# Shaping a minibinder against a VRR-NUC domain-containing protein

Our target was a VRR-NUC domain-containing protein from Thiolapillus sp., with this sequence: MKGSDVEKEVCAYAERVGFMSIKFKDLSRAGGPDRLFISNTGNVAFVEFKSASEPVSDRQDDYIMDLKRHYVTVNVVRDVDAGINLISLMATEDVLRGWD

The starting design was an 89-residue minibinder: NDELVIASNGKFVIILPKEELLAFLKSGEYPKFTFRELMKILKRAYKLLKSGSIDEDEYEEIIDEIIKIAEKNGYLKVVKNVVKKWKEQ

Predicted structure:
Amino acid sequence: MKGSDVEKEVCAYAERVGFMSIKFKDLSRAGGPDRLFISNTGNVAFVEFKSASEPVSDRQDDYIMDLKRHYVTVNVVRDVDAGINLISLMATEDVLRGWD
Amino acid sequence: NDELVIASNGKFVIILPKEELLAFLKSGEYPKFTFRELMKILKRAYKLLKSGSIDEDEYEEIIDEIIKIAEKNGYLKVVKNVVKKWKEQ
Repeated sequence: MKGSDVEKEVCAYAERVGFMSIKFKDLSRAGGPDRLFISNTGNVAFVEFKSASEPVSDRQDDYIMDLKRHYVTVNVVRDVDAGINLISLMATEDVLRGWD
Repeated sequence: NDELVIASNGKFVIILPKEELLAFLKSGEYPKFTFRELMKILKRAYKLLKSGSIDEDEYEEIIDEIIKIAEKNGYLKVVKNVVKKWKEQ
């Protein structure tokens, strides 16, 4: 399954549970993740979508490391189930925090 | 408050006595619920359990119907996670 196919399925799920799904592009720096998701209670996760075999490039690693150094959640997602699990955990936290 | 207010896609509101909630969910006579709407029903059922307005058997029957709806609509994992977390409390 291509990374773009994984992205489409995970985005559809994220929208189904009420998340904002935003294509991310840093115009001043290469290697940024593909998307960010904003949960119903304001939690943010960046996601880089890859196929099972695609490596994360050095530029992508550097960008991800900088995001993590700033305490931003970043995930590399290689299959739909992993993406669904991430979104589901975030949505669960929304509900437990009293979002309604 | 003995009533459950349910809004579906913003077009209309359904108001039920709380003792009719299970029969309503079993009937299938309702518009498709959004995720937010179903979570409101789930939260109300939990509050009824905690207040003693329904017992654990009634609660579990309601949860079973909510789970069926969540499975059809594709967000079963969130509902199962929430129910599990509330049982741990």

Let's begin with the site, a helical surface of the target followed by a short tail. The binder's second helix lay against target Val17 and Val95 and reached Trp99 and Asp100 in the tail. Its fourth helix ran along the target from Asn85 to Leu96.

Every structure and outcome here was computed, by predicting the complex and assessing its interface, and none was measured. Each candidate was made by editing the best binder so far, which I'll call the template.

## The two contact helices

The first candidate was Arg36→Glu + Val78→Leu. Arg36 had rested against target Trp99 and Asp100, hydrogen bonding to the latter's backbone, while Val78 sat on target Ser88 and Ala91. Predicted binding was greatly reduced. No reliable complex emerged, so we can only infer that glutamate was repelled by the acidic tail, that leucine was too large, or both.

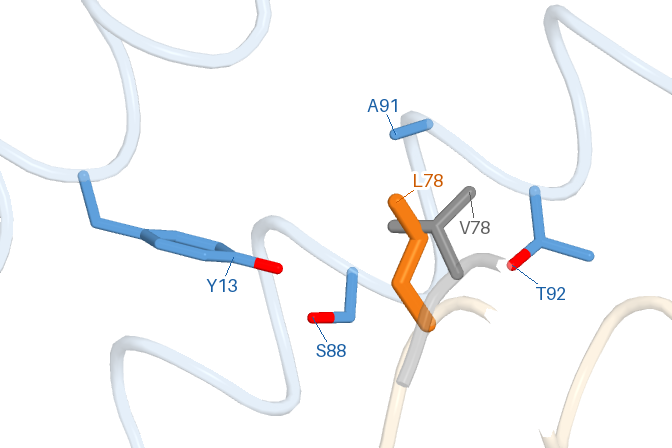
Val78→Leu, with the old side chain in gray, the new one in orange, and target Tyr13, Ser88, Ala91 and Thr92 in blue. Only one of the repeated predictions is pictured each time, with dashes for its possible hydrogen bonds; the description keeps to bonds found in a majority of the models.

Next came Leu49→Tyr + Lys77→Pro. Leu49 had no lasting contact with the target, and Lys77, in the fourth helix, hydrogen bonded to target Asn85. The calculation favored this pair, and it became the template. Pro77 settled against target Tyr13 and Ile84, and the backbone of binder Val78 gained a hydrogen bond to that tyrosine. Tyr49 stayed off the interface, which suggests the proline's packing mattered, although neither edit was tested alone.

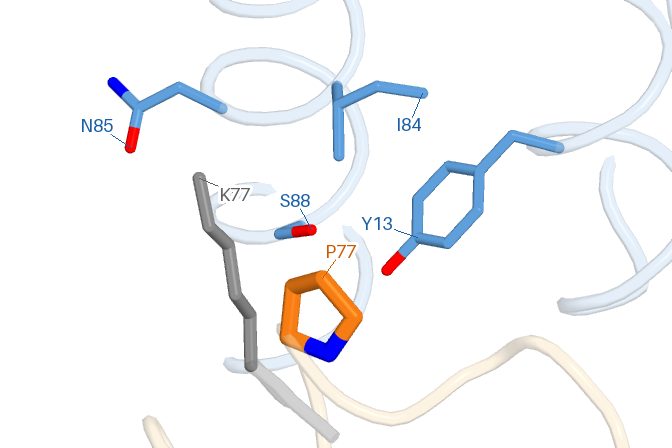
Lys77→Pro beside target Tyr13, Ile84, Asn85 and Ser88.

Val82→Tyr changed a fourth-helix residue that nestled against target Thr92 and Val95. It was predicted to destabilize the complex severely. The binder could no longer be placed with confidence, probably because an aromatic ring did not fit the space a valine had filled.

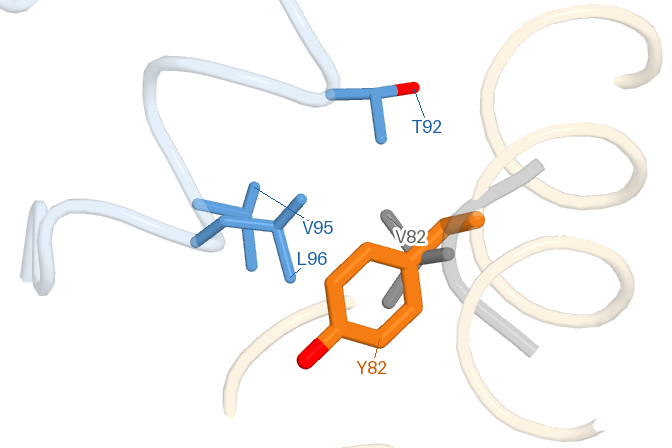
Val82→Tyr with target Thr92, Val95 and Leu96.

Over in the second helix, Met39→Ile replaced a side chain lying on target Val95. Predicted binding improved, and the edit was kept. Ile39 held the same contact, and binder Lys43 gained a hydrogen bond to the backbone of target Gly98. Meanwhile, binder Pro77, Val78 and Trp86 lost their hold on target Ile84, Tyr13 and Leu96, respectively. The shorter, stiffer side chain may have seated the second helix better.

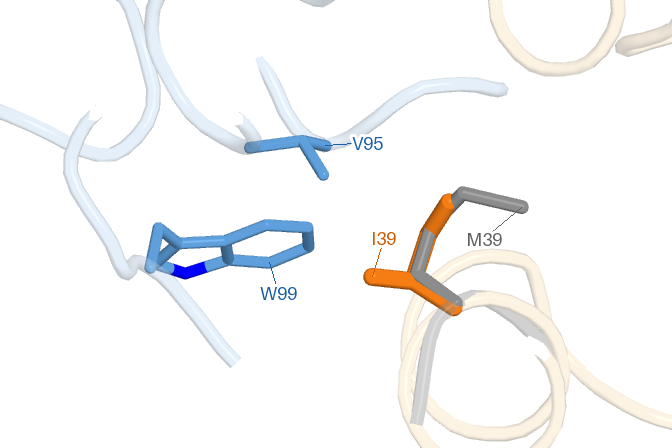
Met39→Ile near target Val95 and Trp99.

## The outer surface and the face toward the tail

Glu3→Lys + Val13→Lys + Glu29→Lys altered two strands and a loop, at positions with no steady target partner. The set was expected to enhance affinity, and all three edits entered the template. None of the lysines made a lasting contact either, so contacts don't explain the gain. Added positive charge may have complemented the target's acidic groups from a distance.

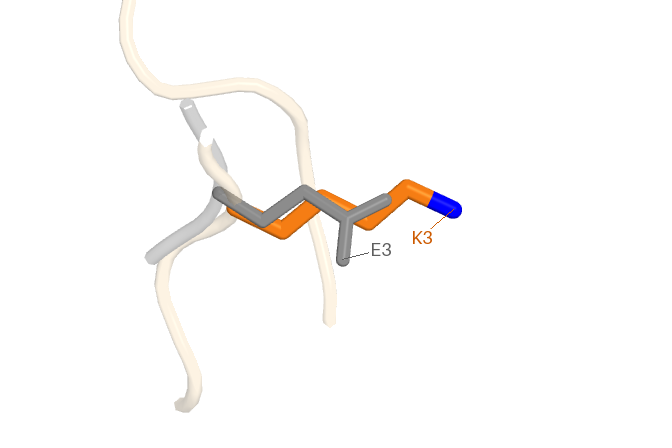
Glu3→Lys, with no target residue near enough to be drawn.

Lys43→Tyr replaced the second-helix lysine that hydrogen bonded to the backbone of target Gly98 and Trp99. This was predicted to be harmful. Tyrosine found no steady partner, although binder Pro77 regained target Ile84 and binder Val78 regained its bond to target Tyr13. A flexible amine presumably suited the tail's backbone carbonyls better than a rigid ring did.

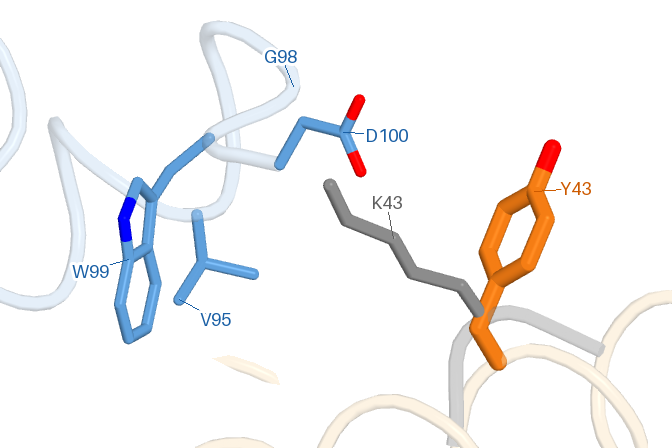
Lys43→Tyr alongside target Gly98, Trp99 and Asp100.

What about Phe35→Trp? In the second helix, the phenylalanine had touched target Val17 and Trp99. The calculation strongly disfavored the change. Trp35 hydrogen bonded to the backbone of target Val17 and leaned on Val17, Ala91 and Val95, but both it and binder Arg36 lost the tail. The larger ring apparently made its new contacts at the expense of more valuable ones.

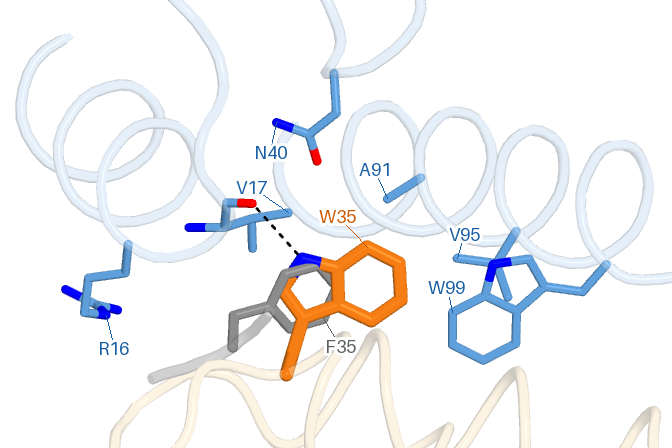
Phe35→Trp among target Val17, Ala91, Val95 and Trp99.

Arg36→Trp + Lys43→Asn + Asn81→Leu changed two residues bonded to the tail's backbone, plus a fourth-helix asparagine bonded to target Thr92. Predicted binding was reduced. Trp36 turned toward target Asn40, Asp94 and Val95, Asn43 touched target Trp99, and Leu81 met target Ser88 and Leu89. Binder Phe35 and Lys40 let go of the tail, and the new packing probably could not repay the losses there.

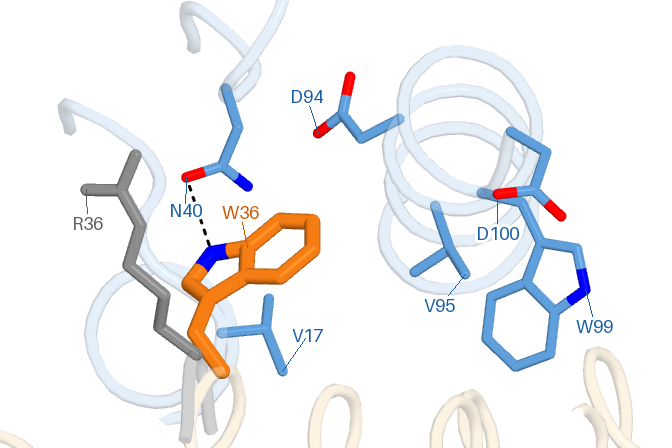
Arg36→Trp with target Asn40, Asp94, Val95, Trp99 and Asp100.

In Ser27→Thr + Arg36→Glu + Pro77→Tyr, the serine had no steady contact, the arginine held the tail, and the proline lay on target Tyr13. This candidate was expected to reduce affinity. Glu36 only grazed the tail, Tyr77 just brushed target Ser88, and binder Gly74 lost a backbone hydrogen bond to target Arg16. Both helices seem to have loosened, perhaps partly through charge repulsion at target Asp100.

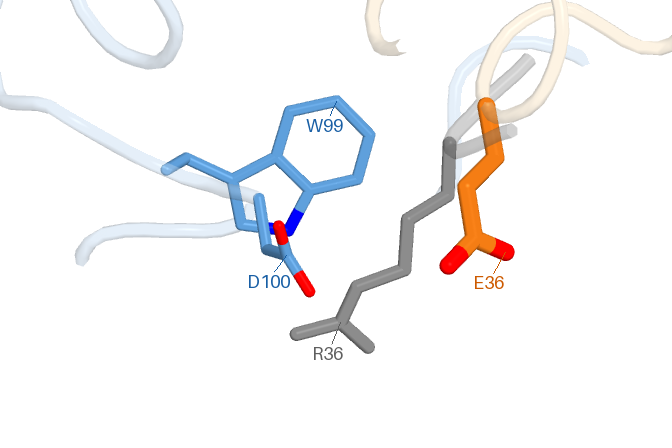
Arg36→Glu beside target Trp99 and Asp100.

Arg36→Glu + Ile39→Lys + Lys40→Glu fell entirely within the second helix. Arg36 and Lys40 had both contacted target Asp100, and Ile39 covered target Val95 and Trp99. The combination was predicted to be very harmful, and it gave no dependable binding arrangement. Plausibly, two acids faced an acid while a charged amine landed on a hydrophobic patch.

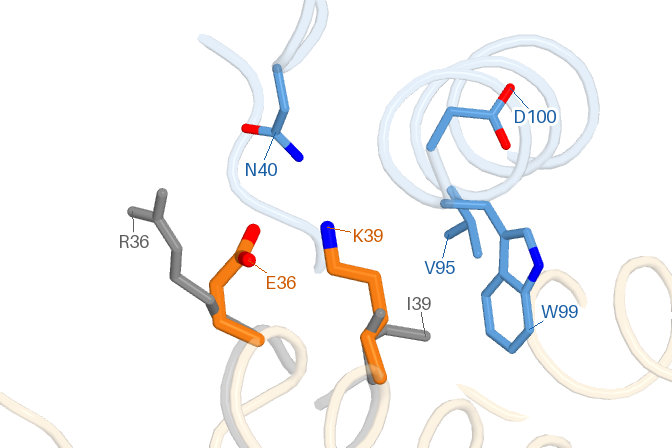
Ile39→Lys and Arg36→Glu near target Val95, Trp99 and Asp100.

Then came Arg36→Thr + Asn73→Gly + Pro77→Gly. The arginine had gripped the tail, the third-helix asparagine skimmed target Arg16, and the proline met target Tyr13. These edits were predicted to destabilize the complex. Thr36 scarcely reached target Trp99, and Gly77 made only a glancing contact with target Thr92. The smaller residues likely left packing unfilled, and the glycines may have added unwanted flexibility.

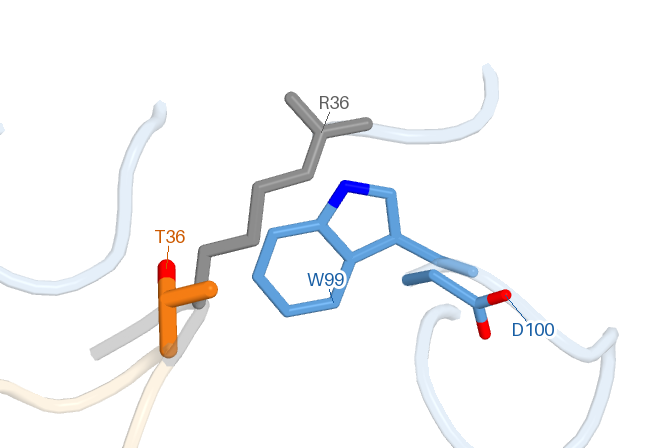
Arg36→Thr with target Trp99 and Asp100.

Of the positions in Glu20→Gly + Arg36→Lys + Ile67→Lys, only Arg36 had engaged the target, at its tail. Predicted binding was essentially unchanged, so the template stayed. Lys36 reproduced the arginine's packing and its hydrogen bond to the backbone of target Asp100, though binder Lys40 lost that aspartate. Here, another long, positive side chain seemed able to do the job.

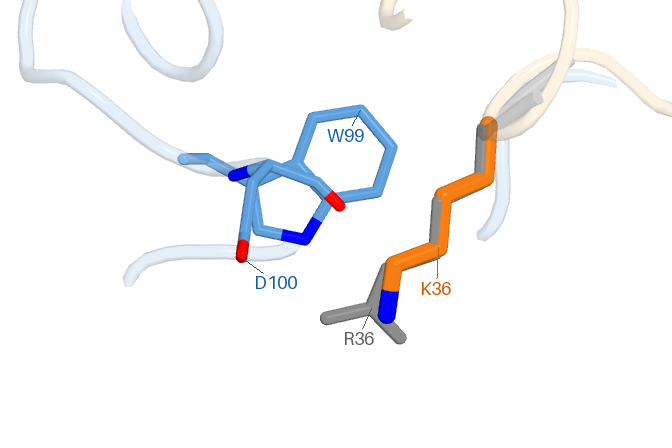
Arg36→Lys next to target Trp99 and Asp100.

## Along the target's helical face

Tyr75→Met + Asn81→Tyr + Trp86→Tyr reworked the fourth helix. Tyr75 had lightly touched target Tyr13, Arg16 and Val17, Asn81 bonded to target Thr92, and Trp86 grazed target Leu96. The trio was predicted to stabilize the complex and was carried forward.

Tyr81 spread across target Ser88, Leu89 and Thr92 and hydrogen bonded to Asn85. Tyr86 settled on target Leu96, while Met75 remained marginal. Binder Phe35, Pro77 and Val78 also picked up target Ala91, Ile84 and Tyr13, respectively. Broader coverage of the target helix is a likely explanation, though no single edit can take the credit.

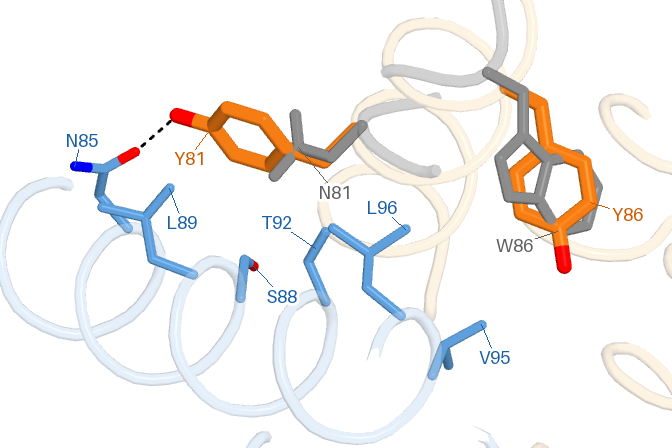
Asn81→Tyr and Trp86→Tyr along target Asn85, Ser88, Leu89, Thr92 and Leu96.

Now consider Phe35→Val + Arg36→Lys + Ile39→Leu. Phe35 had spanned target Val17, Ala91 and Trp99, Arg36 lay on the tail, and Ile39 on target Val95. Predicted binding dropped sharply. Leu39 kept its partner, but Val35 reached only target Val17, Lys36 had no steady contact, and binder Tyr81 lost target Asn85 and Ser88. Since lysine had been tolerated earlier, altered hydrophobic packing is the likelier cause.

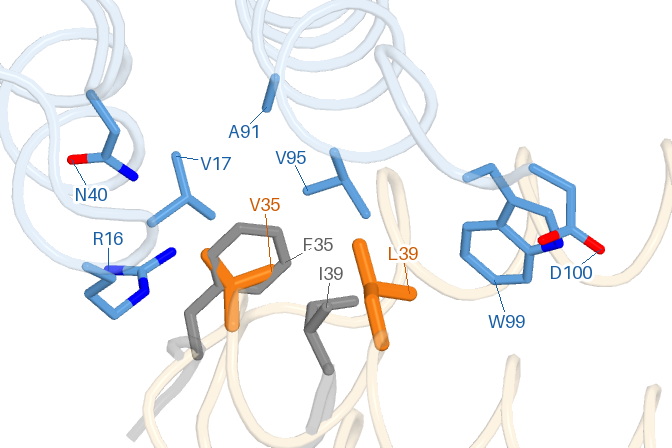
Phe35→Val and Ile39→Leu among target Val17, Ala91, Val95 and Trp99.

In Lys43→Arg + Met75→Gln + Val82→Leu, the lysine had bonded to the backbone of target Trp99, the methionine skimmed target Tyr13, Arg16 and Val17, and the valine sat on target Thr92 and Val95. The candidate was heavily disfavored by the calculation. Its placement was too uncertain to read contacts from. Crowding at binder position 82 would fit the earlier tyrosine result, but the other edits may have contributed.

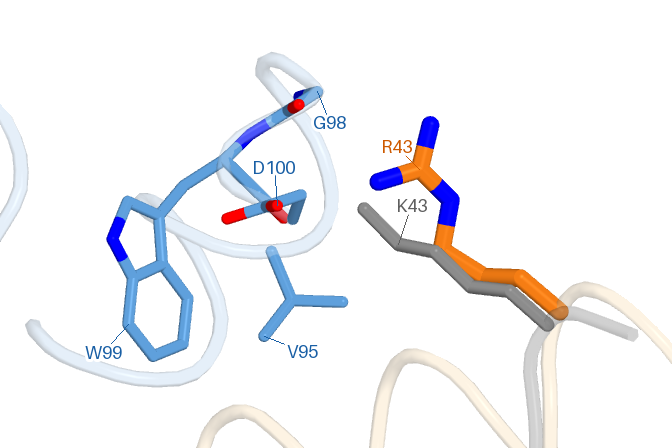
Lys43→Arg, overlaid on the template's pose, with target Gly98, Trp99 and Asp100.

Phe35→Ile + Val78→Gln changed two residues that shared target Ala91, with the valine also contacting target Ser88 and, through its backbone, Tyr13. A large loss of affinity was expected. No convincing complex formed, perhaps because the ring's reach was gone and a longer, polar side chain had entered a snug site.

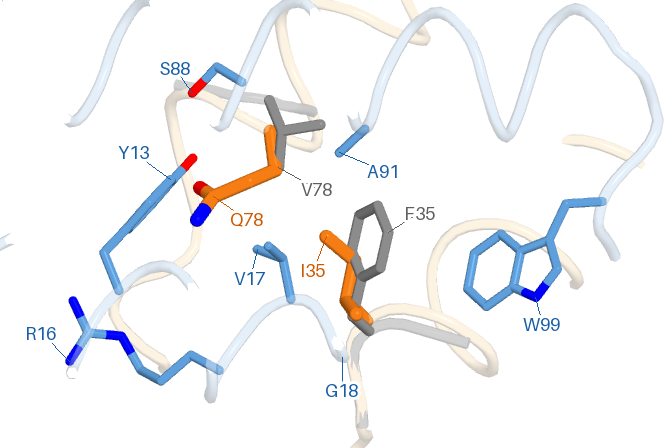
Val78→Gln and Phe35→Ile, superimposed on the template's pose, near target Tyr13, Val17, Ser88, Ala91 and Trp99.

With Phe35→Val + Ile39→Tyr + Pro77→Glu, the old residues had covered target Val17, Ala91 and Trp99, then Val95, then Tyr13 and Ile84. This was predicted to be severely harmful. The model settled on no trustworthy arrangement. A cavity at binder position 35, excess bulk at 39 or a charge at 77 could each have spoiled the fit.

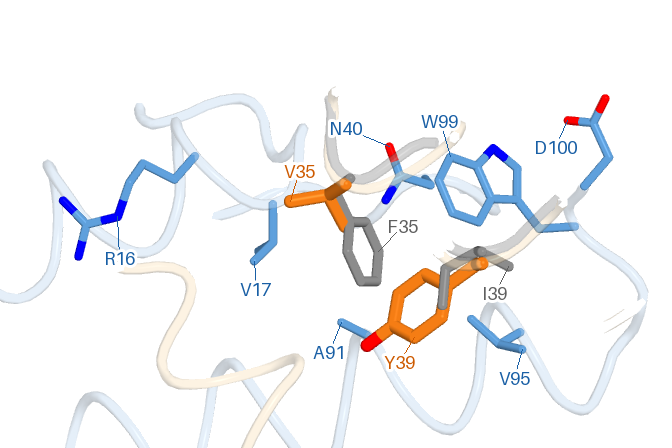
Phe35→Val and Ile39→Tyr, laid onto the template's pose, with target Val17, Ala91, Val95 and Trp99.

Val82→Lys exchanged the valine lying against target Thr92 and Val95 for a long, charged residue. Predicted binding was far weaker, and the binder's position became uncertain. As with tyrosine and possibly leucine, the side chain probably outgrew its space, with the added cost of burying a charge.

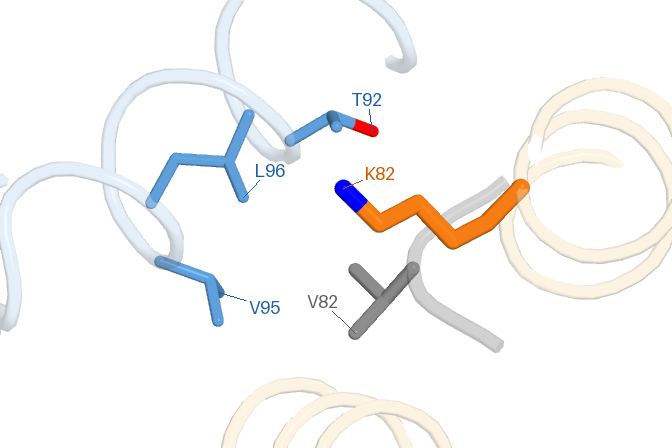
Val82→Lys beside target Thr92, Val95 and Leu96.

## The interface as a whole

The best design was the candidate that introduced Tyr75→Met + Asn81→Tyr + Trp86→Tyr. It inherited Leu49→Tyr + Lys77→Pro, Met39→Ile, and Glu3→Lys + Val13→Lys + Glu29→Lys. Its interface was modelled confidently, and predicted binding was greatly improved over the start.

Its sequence was: NDKLVIASNGKFKIILPKEELLAFLKSGKYPKFTFRELIKILKRAYKLYKSGSIDEDEYEEIIDEIIKIAEKNGMLPVVKYVVKKYKEQ

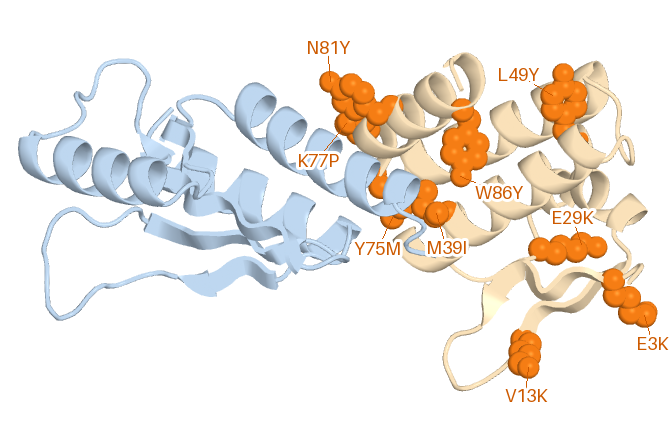
The whole final complex, with the target in pale blue, the binder in pale orange, and side chains that differ from the start as orange spheres.

So what does this target want? The predictions favored a closely fitted hydrophobic center: binder Phe35 across target Val17, Ala91 and Trp99, binder Ile39 on target Val95, and small valines at binder positions 78 and 82 against the target helix. Single edits supported the choices at 35, 39 and 82, whereas 78 changed only in combinations.

At the target's tail, they favored long, positive side chains at binder positions 36, 40 and 43. Along the helical face, the preferred combinations put binder Pro77 on target Tyr13 and Ile84, binder Tyr81 over target Asn85 to Thr92, and binder Lys85 and Tyr86 on target Leu96. The backbones of binder Gly74 and Val78 added hydrogen bonds to target Arg16 and Tyr13.

The calculations disfavored candidates that put acids near target Asp100, resized binder Phe35, enlarged either valine, or placed charge in the hydrophobic center. New contacts were not expected to help when they came at the cost of the binder's hold on the tail.